The target was the Thiamine-binding protein domain-containing protein.

Target sequence: MIVEISFVPIGVGTSLSRYIAKVIKNIEKSGLKYQLTPMGTIIEGEWDEISNLIDYSHNLIFEMGIERIITNIKIDYRLDKKSSMQDKIDSVKMKMVEFDV

Starting minibinder: GAESPLDVLRAIAEELTRSGAARSRASVTVDREAWRRVFDAILAADVHHVDLQVDVLKNGGPVRLYLYADVFNRADLERLLQ

All structures, and all gains or losses in binding, were computed rather than measured.

Trial 1 gave the binder isoleucine in place of Phe39, glycine in place of Asp40 and arginine in place of Asp46. Phe39 had rested on target Met1, Trp47 and Ile75, Asp40 near target Asp48, and Asp46 against target Leu79. The variant was predicted to bind more tightly and became the baseline. Ile39 kept only Trp47, Arg46 still met Leu79, and binder Leu43 picked up Ile75. Relief of repulsion from Asp48 may have helped, though no mutation was tested alone.

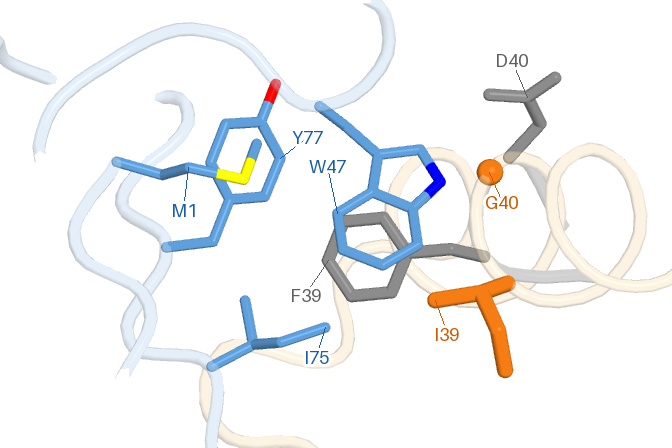
Isoleucine in place of Phe39 and glycine in place of Asp40, with old side chains gray, new ones orange, and target Met1, Trp47 and Ile75 blue. Only one of the repeated predictions is pictured each time, with dashes for its possible hydrogen bonds; the text counts only contacts that most of the models share.

Trial 2 put leucine in place of Arg32, phenylalanine in place of Val56 and leucine in place of Lys58. Arg32 had bonded to target Asp55 and Asn59, Val56 had touched target His58, Phe62 and Ile69, and Lys58 had lain against target Phe62 and Glu67. Predicted binding weakened. Leu58 preserved its contacts, but Leu32 made no lasting ones and the Phe56 side chain met only His58, suggesting losses at either or both of those positions.

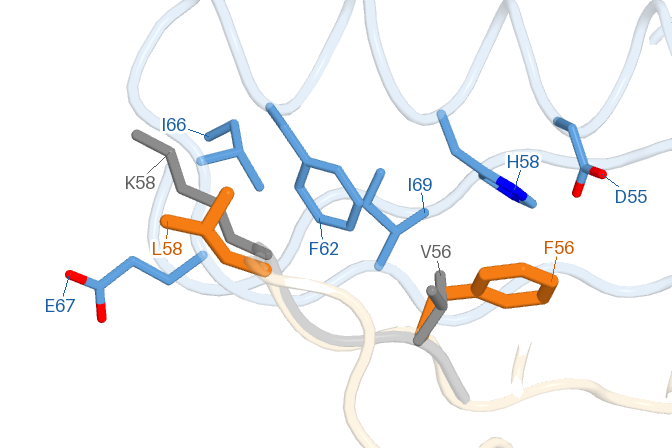
Phenylalanine in place of Val56 and leucine in place of Lys58, near target His58, Phe62 and Glu67.

Trial 3 tested isoleucine in place of Arg36, a second-helix residue contacting target Trp47, Ser51 and Asn52, and aspartate in place of Lys58, whose backbone bonded to target Glu67. Predicted binding was about the same, and the baseline stayed. Ile36 lost the hydrogen bond to Asn52, and Asp58 only grazed target Phe62 and Glu67. Those contacts seemed dispensable, although binder Asn59 may have compensated by settling against Phe62.

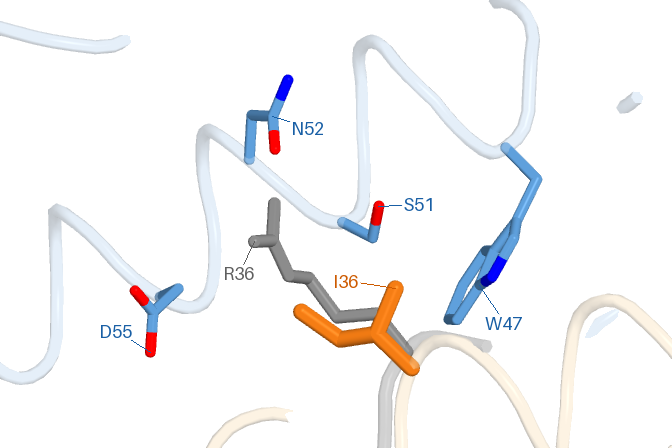
Isoleucine in place of Arg36, beside target Trp47, Ser51 and Asn52.

Trial 4 introduced alanine in place of Leu52, a strand residue lying against target Ile73, and arginine in place of Glu78, which had no stable target contact. This design was predicted to bind more tightly, and both mutations were kept. Ala52 retained only the backbone bond to Ile73, while binder Arg36 reached target Asp55 and binder Val54 leaned on target Thr71. The smaller side chain may have let its neighbours settle, but an indirect effect of Arg78 was also possible.

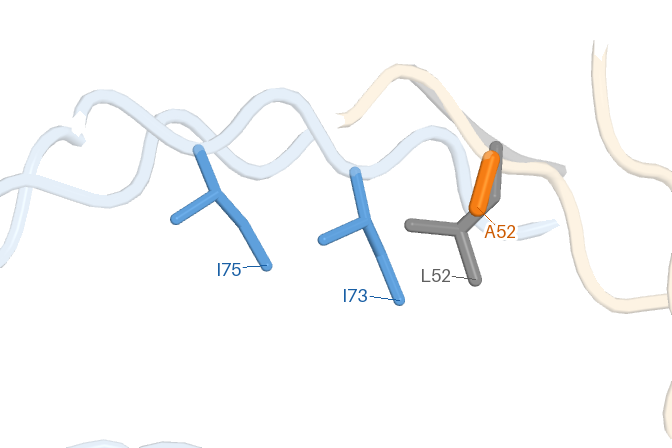
Alanine in place of Leu52, opposite target Ile73 and Ile75.

Trial 5 used isoleucine in place of Val50, which sat on target Ile75, and arginine in place of Lys58, beside target Phe62 and Glu67. Neither was adopted, as predicted binding hardly moved. Ile50 reproduced the valine's contacts, and Arg58 added a salt bridge to Glu67. Such a pairing may earn little when water competes for both charges.

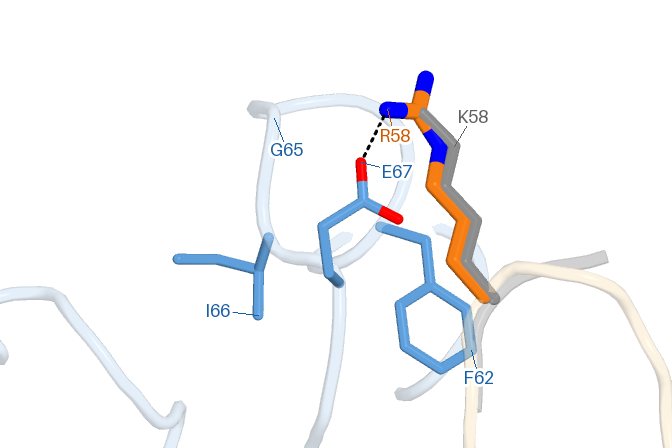
Arginine in place of Lys58, with target Phe62 and Glu67.

Trial 6 combined methionine in place of Leu43, leucine in place of Val54 and arginine in place of Leu80. Leu43 had nestled among target Met1, Trp47, Ile75 and Tyr77, Val54 had met target Thr71, and Leu80 had no regular partner on the target. Binding was predicted to be essentially unchanged, so the baseline stood. Met43 covered the same patch and the Leu54 side chain reached target Ile73, apparently an even exchange of hydrophobic contacts.

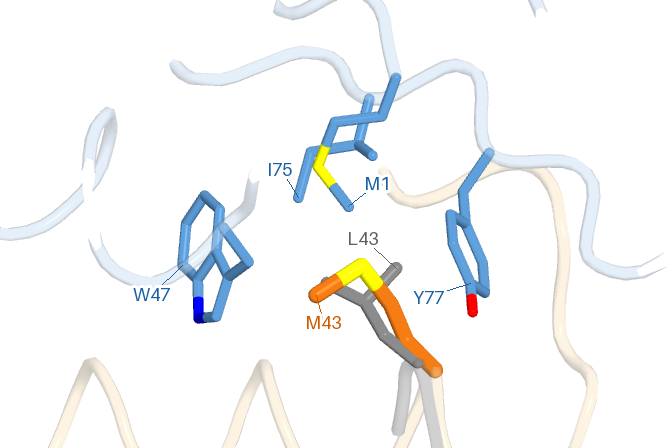
Methionine in place of Leu43, among target Met1, Trp47, Ile75 and Tyr77.

Trial 7 again put methionine in place of Leu43 at that patch, with arginine in place of Val50 and phenylalanine in place of Val54. The valines had rested on target Ile75 and Thr71, respectively. The variant was predicted to bind far more weakly. Both strand positions kept their backbone bonds, and Phe54 touched target Thr71 and Ile73, but neither the Arg50 nor the Met43 side chain covered Ile75. Uncovering that hydrophobic residue was a plausible cost, as was crowding by Phe54, since binder Trp35 lost Ile73.

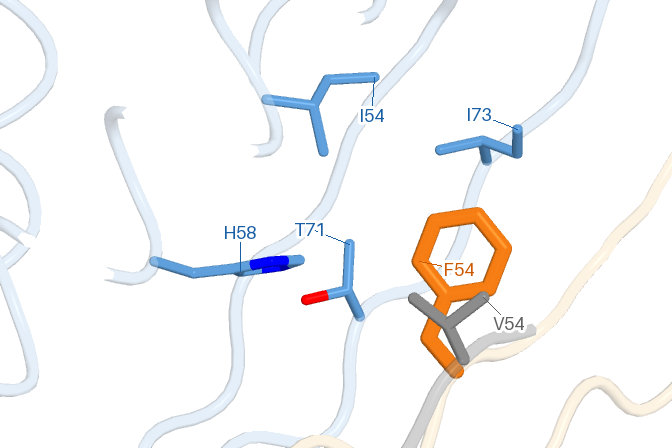
Phenylalanine in place of Val54, near target Ile54, Thr71 and Ile73.

Trial 8 placed alanine in place of Gly40, arginine in place of Leu43 and proline in place of Lys58. Gly40 had skimmed target Trp47, Leu43 had filled the hydrophobic patch, and Lys58 had bonded to target Glu67. The prediction was for weaker binding. Arg43 touched target Tyr77 and Leu79 but abandoned Met1, Trp47 and Ile75, probably because its charge suited them poorly. Proline could not donate the backbone bond to Glu67, though trial 3 had tolerated that loss.

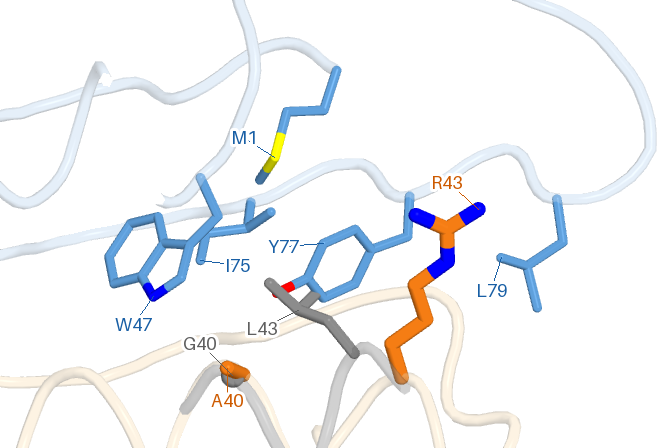
Arginine in place of Leu43 and alanine in place of Gly40, with target Trp47, Tyr77 and Leu79.

Trial 9 tried leucine in place of Arg46, alanine in place of Val50 and proline in place of Leu57, where the old residues had touched target Leu79, Ile75 and Arg68, respectively. It was predicted to bind more weakly. Leu46 lost its contact, Ala50 still met Ile75, and Pro57 made only glancing contacts. Thinner packing, or proline's poor fit to a strand, could have been responsible.

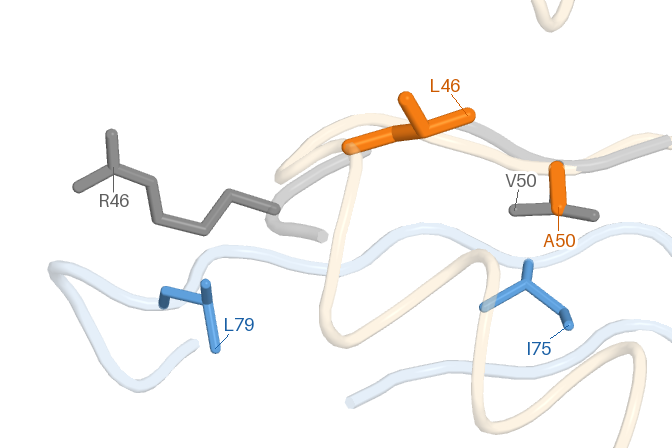
Alanine in place of Val50 and leucine in place of Arg46, by target Ile75 and Leu79.

Trial 10 gave the binder asparagine in place of Asp51, lysine in place of Asp55 and aspartate in place of Lys58. Asp51 had brushed target Ile73 and Lys74, Asp55 had formed a salt bridge with target Arg68, and Lys58 had met target Phe62 and Glu67. Predicted affinity fell. The salt bridge vanished and the strand slipped along its partner, pairing binder Val50 with target Tyr77 and bringing Asp58 near target Asp55. Because Asp58 had been tolerated earlier, the charge reversal facing Arg68 seemed a likelier trigger.

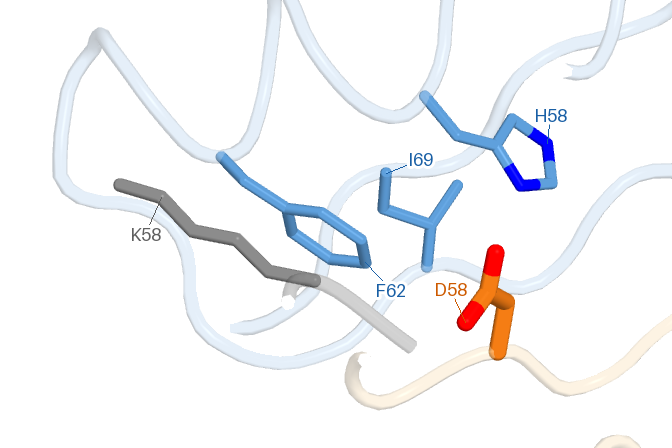
Aspartate in place of Lys58, near target His58, Phe62 and Ile69, with the old binder laid onto the new pose.

Trial 11 put phenylalanine in place of Arg32, the partner of target Asp55 and Asn59, and alanine in place of Val56, which lay on target His58 and Phe62. The pair weakened predicted binding. Phe32 touched Asp55 without polar bonds, and Ala56 kept only its backbone bond to target Ile69. As in trial 2, either loss could have mattered, since these positions changed together.

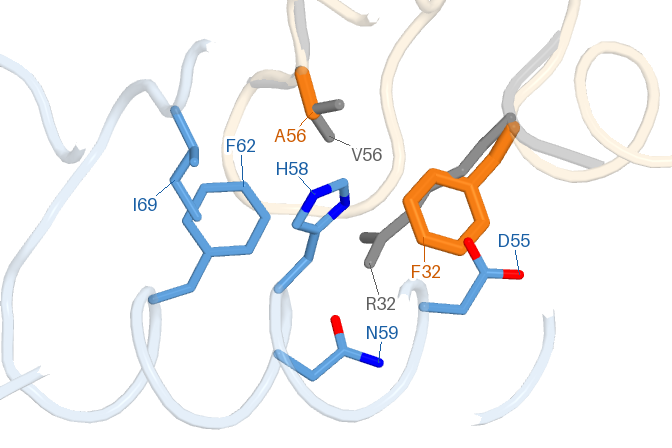
Alanine in place of Val56 and phenylalanine in place of Arg32, with target Asp55, His58, Asn59 and Phe62.

Trial 12 brought alanine in place of Leu9, arginine in place of His48 and arginine in place of Lys58. Leu9 had lacked lasting target contact, while His48 and Lys58 had made backbone bonds to target Tyr77 and Glu67. Predicted to bind more tightly, this design became the baseline. Arg48 added packing against Tyr77, and Arg58 formed the salt bridge to Glu67. That bridge had brought no evident gain in trial 5, so Arg48, an indirect effect of Ala9 or the combination may have counted.

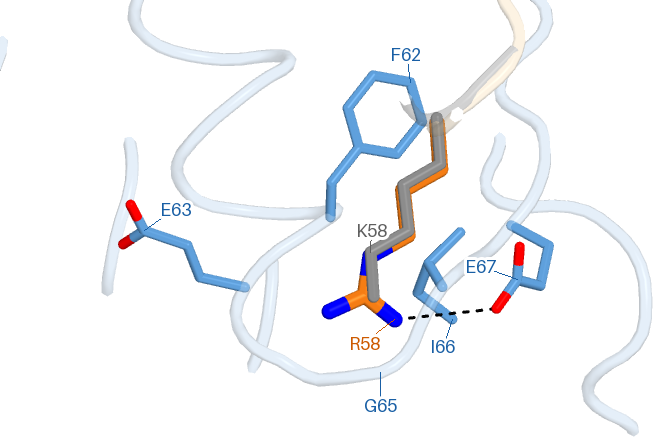
Arginine in place of Lys58, alongside target Phe62, Glu63 and Glu67.

Trial 13 paired methionine in place of Leu43, on the hydrophobic patch, with serine in place of Asp51, which now rested against target Lys74. The variant was predicted to bind more weakly. Met43 held the patch, but Ser51 lost Lys74 and binder Arg48 came near the like-charged target Arg78. With methionine tolerated in trial 6, removing an acid near these basic residues seemed the better explanation.

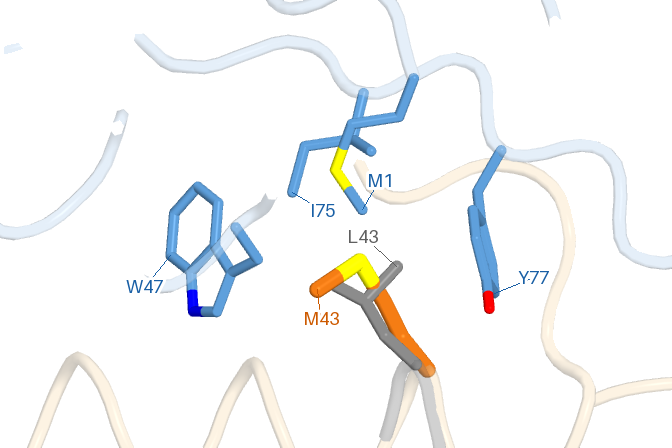
Methionine in place of Leu43, facing target Met1, Trp47, Ile75 and Tyr77.

Trial 14 tested alanine in place of Leu16, isoleucine in place of Val50 and leucine in place of Val54. Leu16, in the first helix, had no consistent target contact, while the valines had paired with target Ile75 and Thr71. Predicted binding dropped sharply. No reliable pose emerged, so contacts could not explain why. Each strand mutation had been tolerated before, which suggested either crowding when they were combined or a fold weakened by losing Leu16.

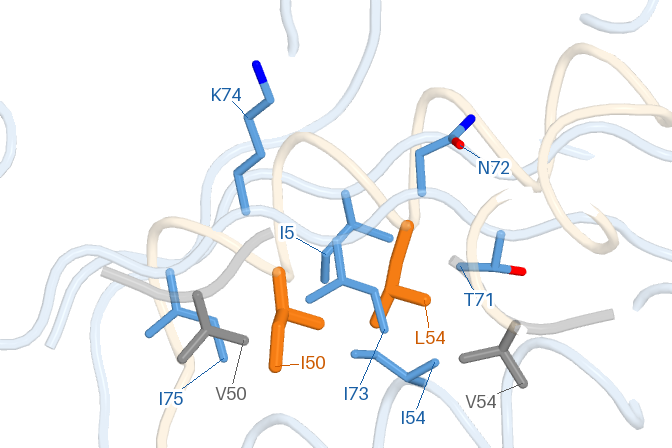
Leucine in place of Val54 and isoleucine in place of Val50, laid onto the earlier pose beside target Thr71, Ile73 and Ile75.

Trial 15 used asparagine in place of Ala34, isoleucine in place of Val50 and valine in place of Leu77. Only Val50 had steadily touched the target, at Ile75. Binding was predicted to weaken. Ile50 kept the same contacts, leaving no clear cause at the interface. Asparagine and valine favor helices less than the residues they replaced, so the binder's fold may have suffered.

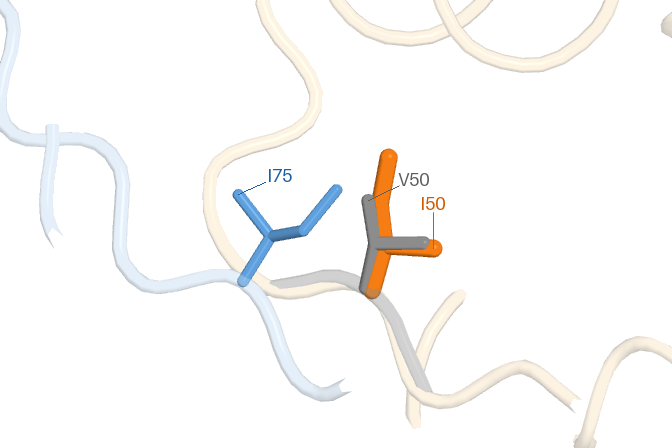
Isoleucine in place of Val50, against target Ile75.

Trial 16 introduced tyrosine in place of Arg46, tryptophan in place of Leu57 and tryptophan in place of Arg58. Arg46 had met target Leu79, Leu57 target Arg68, and Arg58 target Phe62 and Glu67. This design was predicted to bind much more weakly. The binder shifted, with Trp57 on target Ile70 and Trp58 on target His58 and Phe62, and binder Arg48 and Val50 lost their original backbone partners. The bulky rings may have pulled the strand out of register.

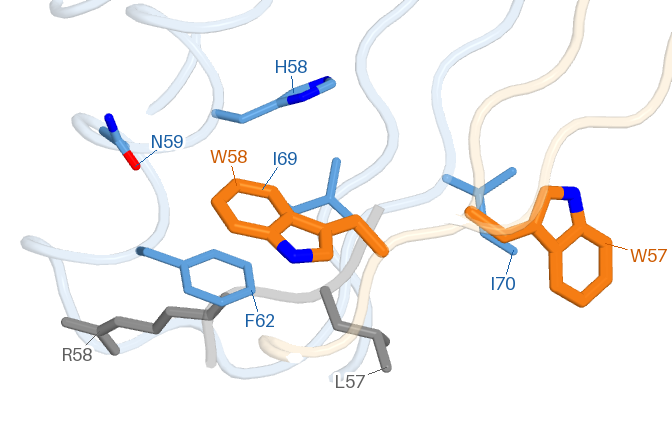
Tryptophan in place of both Leu57 and Arg58, near target His58, Phe62 and Ile70, with the old binder laid onto the new pose.

Trial 17 put threonine in place of Arg36, glutamine in place of Arg48 and lysine in place of Arg58. Arg36 had contacted target Trp47, Ser51, Asn52 and Asp55, Arg48 target Tyr77, and Arg58 target Phe62 and Glu67. Predicted binding held roughly level, and the baseline was retained. Thr36 kept Trp47 and Ser51, and Gln48 touched Tyr77 and target Leu79. Salt bridges from binder positions 32 and 58 disappeared, suggesting that neither was essential.

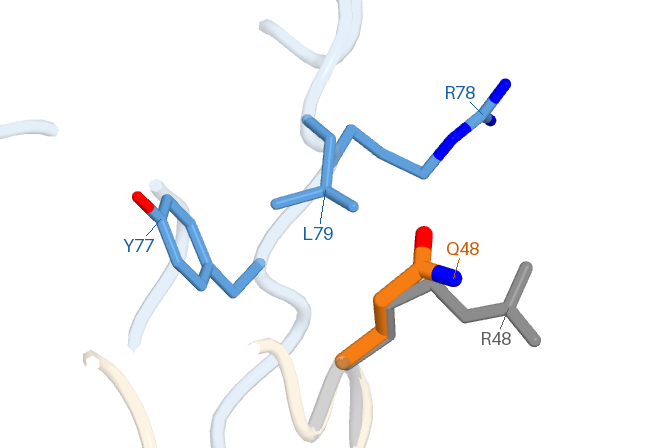
Glutamine in place of Arg48, beside target Tyr77, Arg78 and Leu79.

The best design came from trial 12 and carried Ala9, Ile39, Gly40, Arg46, Arg48, Ala52, Arg58 and Arg78. It was predicted to bind far more tightly than the starting minibinder, with a confidently modelled interface.

Final sequence: GAESPLDVARAIAEELTRSGAARSRASVTVDREAWRRVIGAILAARVRHVDAQVDVLRNGGPVRLYLYADVFNRADLRRLLQ

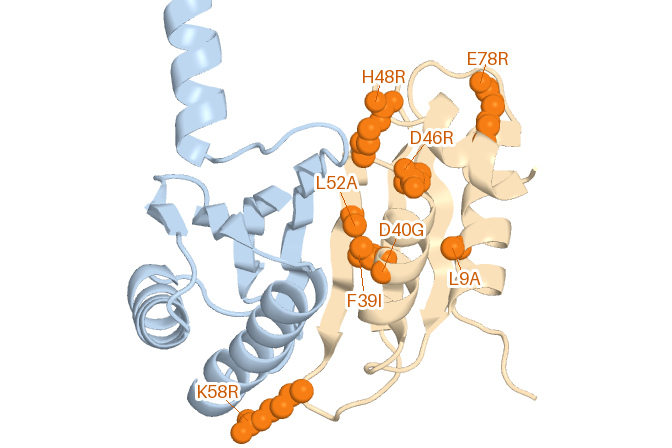
The final complex, with the target pale blue, the binder pale orange and side chains that differ from the start as orange spheres.

The predictions favored a binder whose residues 48 to 58 paired, backbone to backbone, with the target from Tyr77 to Glu67. Along that stretch they favored compact hydrophobic side chains: Val50 on target Ile75, Ala52 opposite target Ile73, Val54 opposite target Thr71, and Val56 on target His58 and Phe62. Acids at binder positions 51 and 55 complemented target Lys74 and Arg68. On the binder's second helix, Trp35, Ile39 and Leu43 supplied nonpolar cover around target Trp47, while the nearby loop's Arg32 offered hydrogen bonds to target Asp55 and Asn59. Binder positions 36, 48 and 58 allowed more variety.

Because the mutations came in groups, the cautions remained inferences. The predictions disfavored designs with arginine at binder position 43 or 50, a positive charge facing target Arg68, a nonpolar residue at 32, or proline or large rings from 54 to 58. They also suggested care with helix residues that supported the binder's fold without touching the target.